Designing a minibinder against a DUF1934 protein

The target is a DUF1934 domain-containing protein from Bacillaceae, possibly one domain of it. Its site consists mostly of beta strands and adjoining loops, mixing hydrophobic and charged side chains. All structures and binding effects here are computed, and none has been measured.

Target sequence: MADNQNHLKMPIKVTFQSEIINADNDREFVVFGADGQYYIKGDSEYIVFSEELEGKEKVDCFYKITDKEVRLKRSGDINMLQSFRAGETTDGSYQGGGARFQFETETEKVVLMKDPDKKRGCLQLDYKLKVQDQITGQYLITINYEEEQAR

Starting binder, 65 residues: NRLPDNVTLDVEYDGKPRTVRKVRRERRGSRLRRVYALPADKFLEIIIEGPRIRARIIDESEVNR

Modelled complex:
Amino acid sequence: MADNQNHLKMPIKVTFQSEIINADNDREFVVFGADGQYYIKGDSEYIVFSEELEGKEKVDCFYKITDKEVRLKRSGDINMLQSFRAGETTDGSYQGGGARFQFETETEKVVLMKDPDKKRGCLQLDYKLKVQDQITGQYLITINYEEEQAR
Amino acid sequence: NRLPDNVTLDVEYDGKPRTVRKVRRERRGSRLRRVYALPADKFLEIIIEGPRIRARIIDESEVNR
Repeated sequence: MADNQNHLKMPIKVTFQSEIINADNDREFVVFGADGQYYIKGDSEYIVFSEELEGKEKVDCFYKITDKEVRLKRSGDINMLQSFRAGETTDGSYQGGGARFQFETETEKVVLMKDPDKKRGCLQLDYKLKVQDQITGQYLITINYEEEQAR
Repeated sequence: NRLPDNVTLDVEYDGKPRTVRKVRRERRGSRLRRVYALPADKFLEIIIEGPRIRARIIDESEVNR
């Protein structure tokens, strides 16, 4: 018989913020909003939304959240896999534009704060991105999500 | 602040693994741009902006943009 696990996709409004720390201690922010979905499937939680990169590339972003790991899949005009595990360096891959290459993510913190009564939450990822053993920057990603009101 | 400056990148391009040489490295605020030489006067452009990574194949006329 089919599994009777029911999961309902909750429409959400997403506010994505990236604080970027450059080598000169300058701090910059990138912020955007998107419509998306939140759901639970098995032991995993998902935050899903779409974005358009630099005017043209369209991708769907899937954040799969478990107790010890966040996995990011970006799928569409490019394909990208990235993992975040607090205190660890993980491998990731990028495919797009006719090329494929690897990168690494050195994660400091992964924090998920939820308010289920108000159907909202905040995912924070603090990490450094490395390509061929060169750190390209340090990032604090904050993803706020909140149930989209029907009224 | 003395991290090694990697001048090559291992990629799969045209179905083949390759080690390609960096010919440009630029930073403008949060945006990092690196360009690597490919065969036949083509170049791999990689742009990194926070969690966003984009790569595309460009011609020589686009390298200095």

The binder begins with its fifth and sixth strands against target Tyr94, Phe101 and Leu129, while its Glu12 pairs backbones with target Arg100. Each design modifies the best design so far and is compared with it.

The first design, L9Q/P51M/R54K, is predicted to bind worse, with no reliable pose. Previously, binder strand residue Leu9 touched target Gln132, loop residue Pro51 rested on target Phe16, and strand residue Arg54 formed salt bridges with target Glu54 and Glu57. Lysine keeps the charge, but methionine sacrifices proline's rigidity. No single cause can be identified.

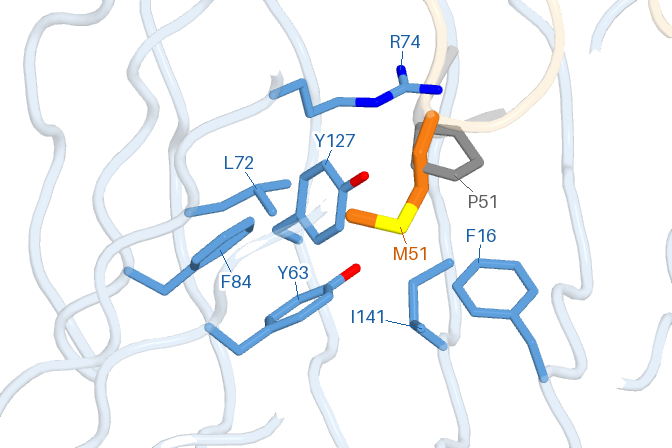
P51M near target Phe16 and Arg74, with the old side chain gray, the new one orange and target residues blue. Here and below, any dashes link polar atoms that lie close in one sampled model; a bond that most other predictions lack is treated as absent in the text.

With R25S/I46A/R56Y, computed binding goes down and the pose is uncertain. Of these binder strand residues, Arg25 had no lasting contact, Arg56 grazed target Gly97, and Ile46 lay against target Phe101. Shrinking Ile46 plausibly removes hydrophobic packing, though it is not tested alone.

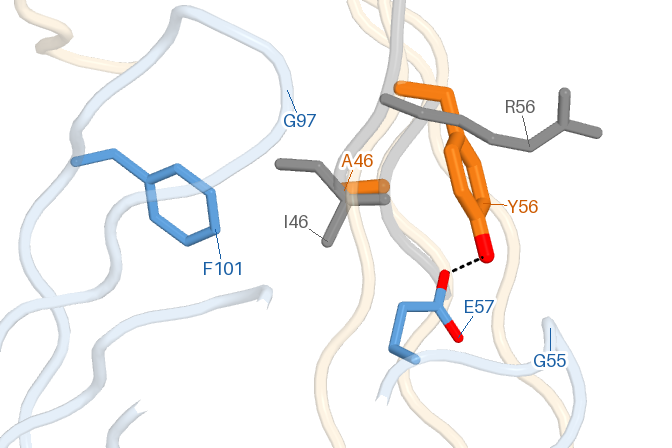
R56Y and I46A near target Glu57, Gly97 and Phe101.

N6S/E12Q/A55I is expected to be a much weaker binder and finds no dependable placement. Binder loop residue Asn6 had hydrogen-bonded to target Gln132, and sixth-strand Ala55 sat against target Tyr94. Glutamine cannot reproduce binder Glu12's salt bridge to target Arg100, and isoleucine may crowd the tyrosine.

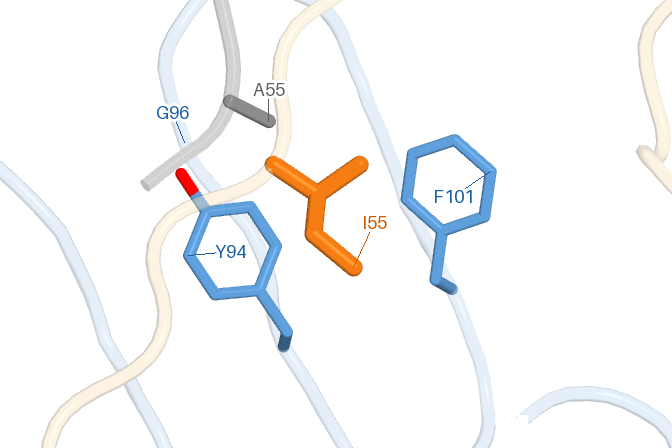
A55I near target Tyr94, Gly96 and Phe101.

I48F outperforms in silico. In the binder's fifth strand, isoleucine touched target Leu129 and Thr136; phenylalanine keeps both and also reaches Val131. The ring probably covers this hydrophobic patch more fully, outweighing lost packing by binder Leu3 and Asn6. This becomes the best design so far.

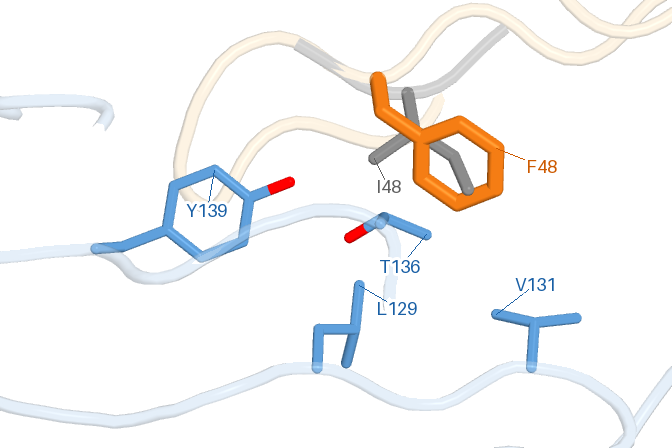
I48F near target Leu129, Val131 and Thr136.

S30R leaves predicted binding about the same and is not kept. The binder's loop serine made a backbone hydrogen bond to target Glu28, whereas arginine lies along target Ile20, Glu28 and Val30. Despite the opposite charges, no salt bridge appears.

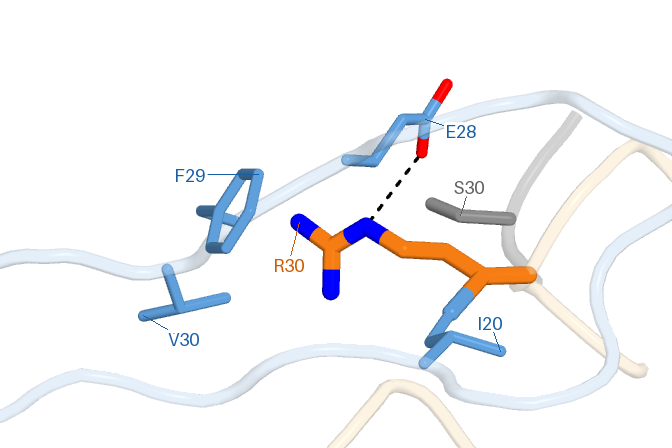
S30R near target Ile20, Glu28 and Val30, with the old binder laid onto the new pose.

For D10F/R52Q/A55L, the modelled interaction gets much weaker, and the binder has no trustworthy position. Its first-strand Asp10 had touched target Gln132, and its sixth-strand Arg52 paired with target Glu51. Glutamine removes that charge pairing, while leucine again puts bulk beside target Tyr94; their effects cannot be separated.

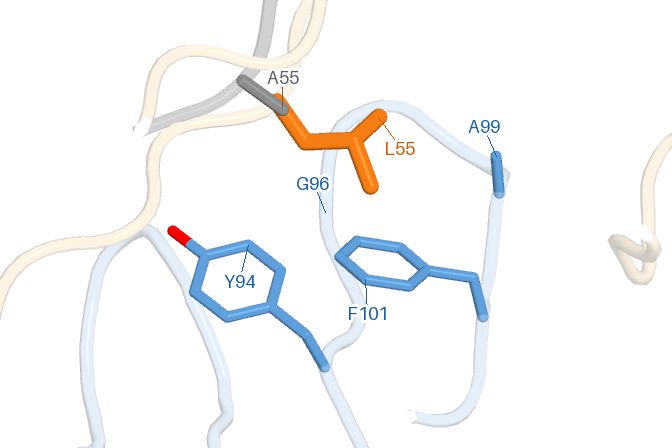
A55L near target Tyr94, Gly96 and Phe101.

Computed binding hardly moves with V7I, so valine stays. This binder loop residue rested on target Gln134, and isoleucine makes no persistent contact, suggesting that the contact matters little.

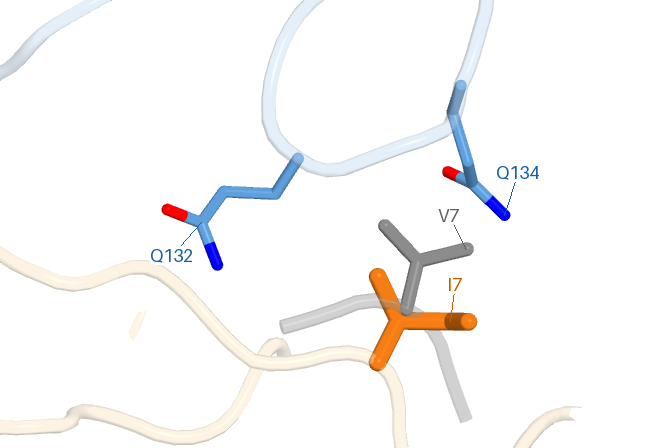
V7I near target Gln132 and Gln134.

P17I/E49Y/R52A is predicted to bind better. Binder position 17, in the second strand, has no stable target contact either way. Fifth-strand Glu49 touched target Val30, and tyrosine extends to Ile20 and Glu28 as well. Binder Ala52 gives up the salt bridge with target Glu51 but no longer holds a positive charge near target Arg74. Broader packing and less repulsion may both help. All three changes carry forward.

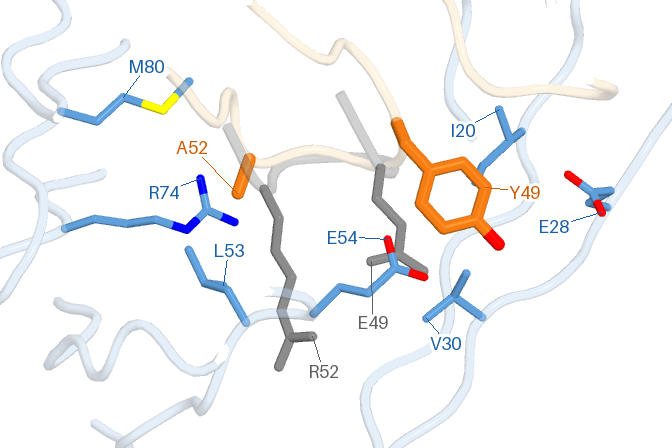
R52A and E49Y near target Ile20, Glu28, Val30, Leu53 and Arg74.

L3I/S30A/R56L underperforms badly in silico. Binder loop residue 3 loses its faint contact with target Gln134, and strand residue 56 brushes target Glu57 instead of Gly97. Binder Ala30 trades a hydrogen bond to target Glu28 for wider packing. Meanwhile, binder Tyr49 leaves target Ile20 and Val30, and binder Gly50 loses its backbone bond to target Tyr139, so a shifted interface may be responsible.

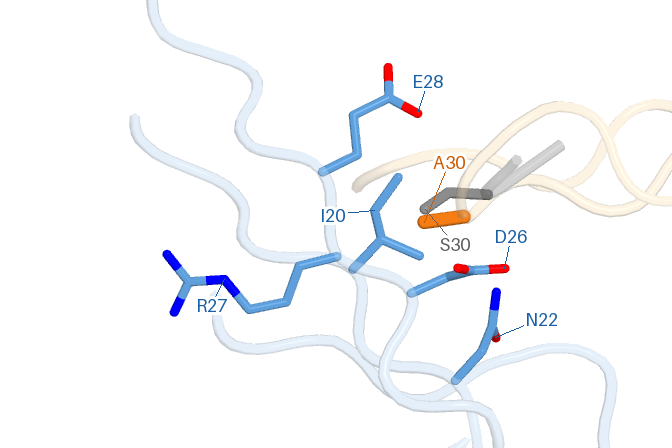
S30A near target Ile20, Asp26, Arg27 and Glu28.

With A55T, computed binding goes down. The binder's threonine still touches target Tyr94 and gains hydrogen bonds to the backbone of target Gly96 and Gly97. However, its backbone bond to Tyr94 disappears, as does binder Gly50's to target Tyr139. In this setting, the new bonds apparently do not repay those lost.

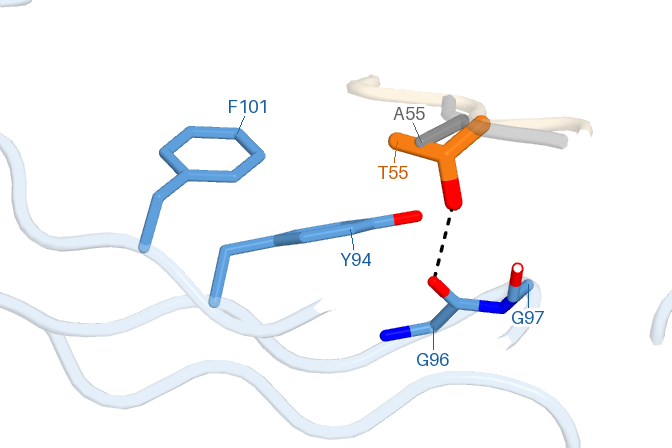
A55T near target Tyr94, Gly96 and Gly97.

S30A alone is expected to bind about equally well and is not adopted. The binder's alanine lies against target Ile20 and Glu28 without serine's hydrogen bond. That bond seems dispensable, and this change alone does not explain the predicted drop with L3I/S30A/R56L.

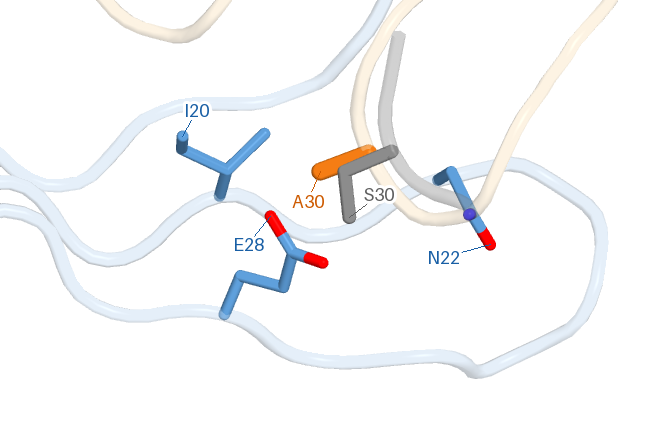
S30A near target Ile20, Asn22 and Glu28.

L3R/V11S/P51E is predicted to bind far worse, without a credible pose. Binder Leu3 only skimmed target Gln134, but first-strand Val11 contacted target Ala99, and Pro51 sat against target Phe16 and Ile141. Polar or charged replacements probably suit those hydrophobic surfaces poorly.

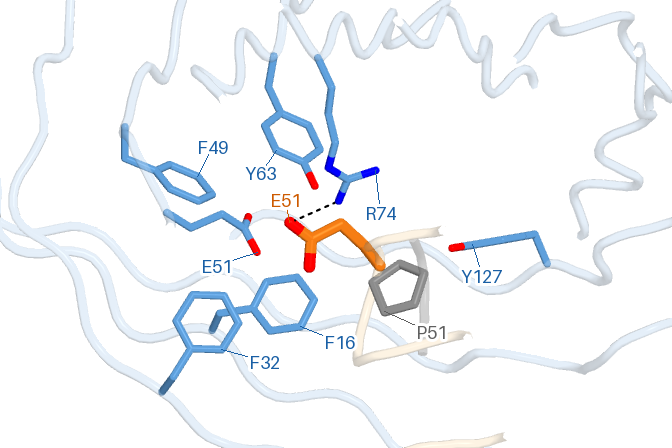
P51E near target Phe16, Glu51 and Arg74.

The modelled interaction gets weaker with R31S. In the binder's fourth strand, arginine formed a salt bridge with target Glu54, while the short, neutral serine holds no contact. Losing the charge pair may explain this, although binder Tyr49 and Gly50 also lose contacts.

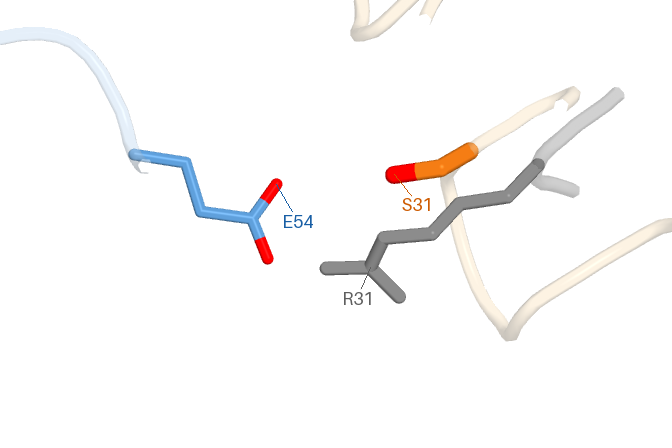
R31S near target Glu54.

D10N/R34V/A55F is expected to be a far weaker binder, and its placement is unresolved. Binder Asp10 and fourth-strand Arg34 had only glancing contacts, around target Gln132 and Gln134 respectively. Phenylalanine at binder position 55 continues the pattern of bulky groups beside target Tyr94, though always with other changes.

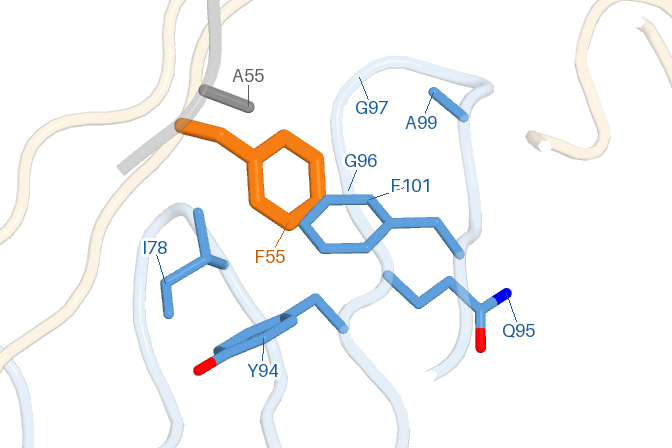
A55F near target Tyr94, Gly96, Gly97 and Phe101.

L9H sends computed binding sharply down. In the best design so far, binder Leu9 lies against target Phe101. Histidine meets target Gln132 instead, and neighboring binder Val11 leaves target Ala99. The more polar ring likely unsettles the first strand's hydrophobic packing.

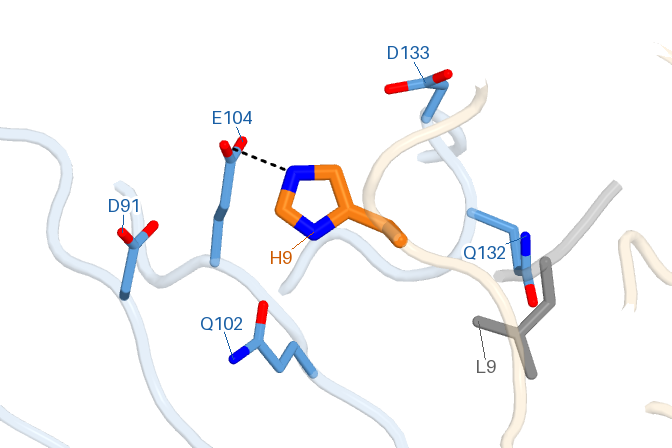
L9H near target Gln102, Gln132 and Asp133, with the old binder laid onto the new pose.

G29T/R34L/I53Y underperforms by a wide margin in silico and yields no convincing pose. Binder loop residue Gly29 and strand residue Arg34 were marginal contacts, but sixth-strand Ile53 nestled among target Met80, Tyr94, Phe101, Phe103 and Leu129. Tyrosine may be too large and polar for that pocket, although the accompanying changes could contribute.

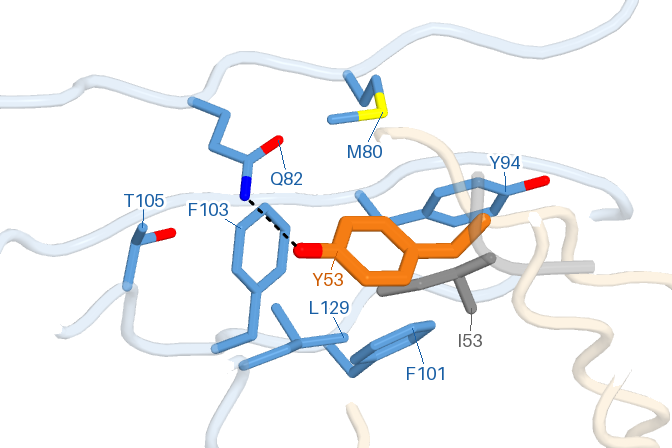
I53Y near target Met80, Tyr94, Phe101, Phe103 and Leu129.

K22M/S30A/A55T is predicted to bind better, and all three changes are kept. Binder loop residue 22, formerly without a lasting contact, now grazes target Gln134, and binder Ala30 lightly meets target Ile20 and Glu28. This time binder Thr55 bonds to target Gly96 and Gly97 while retaining the backbone bond to Tyr94. Binder Val7, Asp10 and Glu12 gain packing, though Arg31 loses its salt bridge. Since S30A alone was neutral and A55T alone unfavorable in the predictions, the benefit may come from K22M or from the combination.

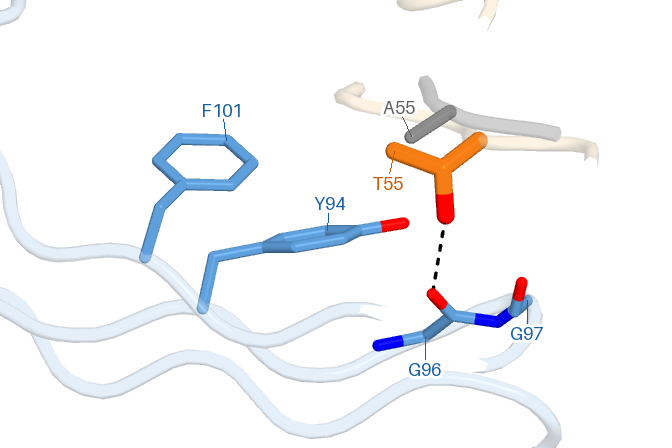
A55T near target Tyr94, Gly96, Gly97 and Phe101.

That design is the best overall. It carries P17I/K22M/S30A/I48F/E49Y/R52A/A55T, has a confidently modelled interface, and is predicted to bind far better than the start.

Final binder: NRLPDNVTLDVEYDGKIRTVRMVRRERRGARLRRVYALPADKFLEIIFYGPAIRTRIIDESEVNR

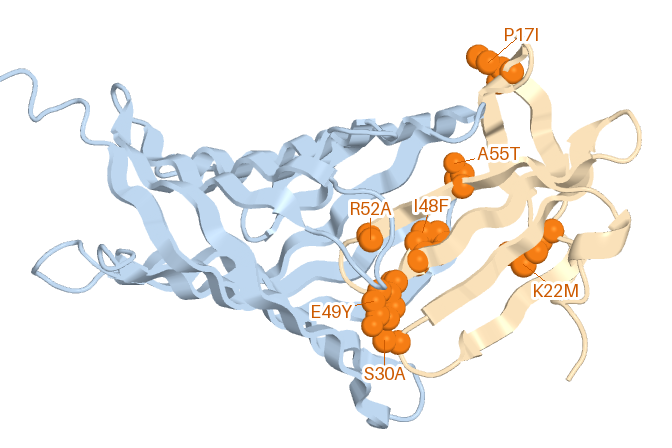
The whole final complex, with the target pale blue, the binder pale orange and side chains that differ from the start as orange spheres.

The predictions favor a hydrophobic center supported by backbone hydrogen bonds. On the binder, single changes most clearly support phenylalanine at 48, against target Leu129 and Val131, and leucine at 9, against target Phe101. Combined changes suggest keeping binder Val11, Ile46, Pro51 and Ile53 on their nonpolar partners, with tyrosine at 49 and alanine at 52.

Around that center, the predictions favor binder Glu12 opposite target Arg100 and arginine over serine at 31, even though its salt bridge does not persist. Binder position 55 appears to need a small side chain, with threonine favored only in the design that preserves its backbone bond to target Tyr94. Binder positions 7 and 30 tolerate the substitutions tried. The changes to avoid, judging by these models, are bulk at binder positions 53 and 55 and polar replacements for the hydrophobic contacts at 9, 11 and 51.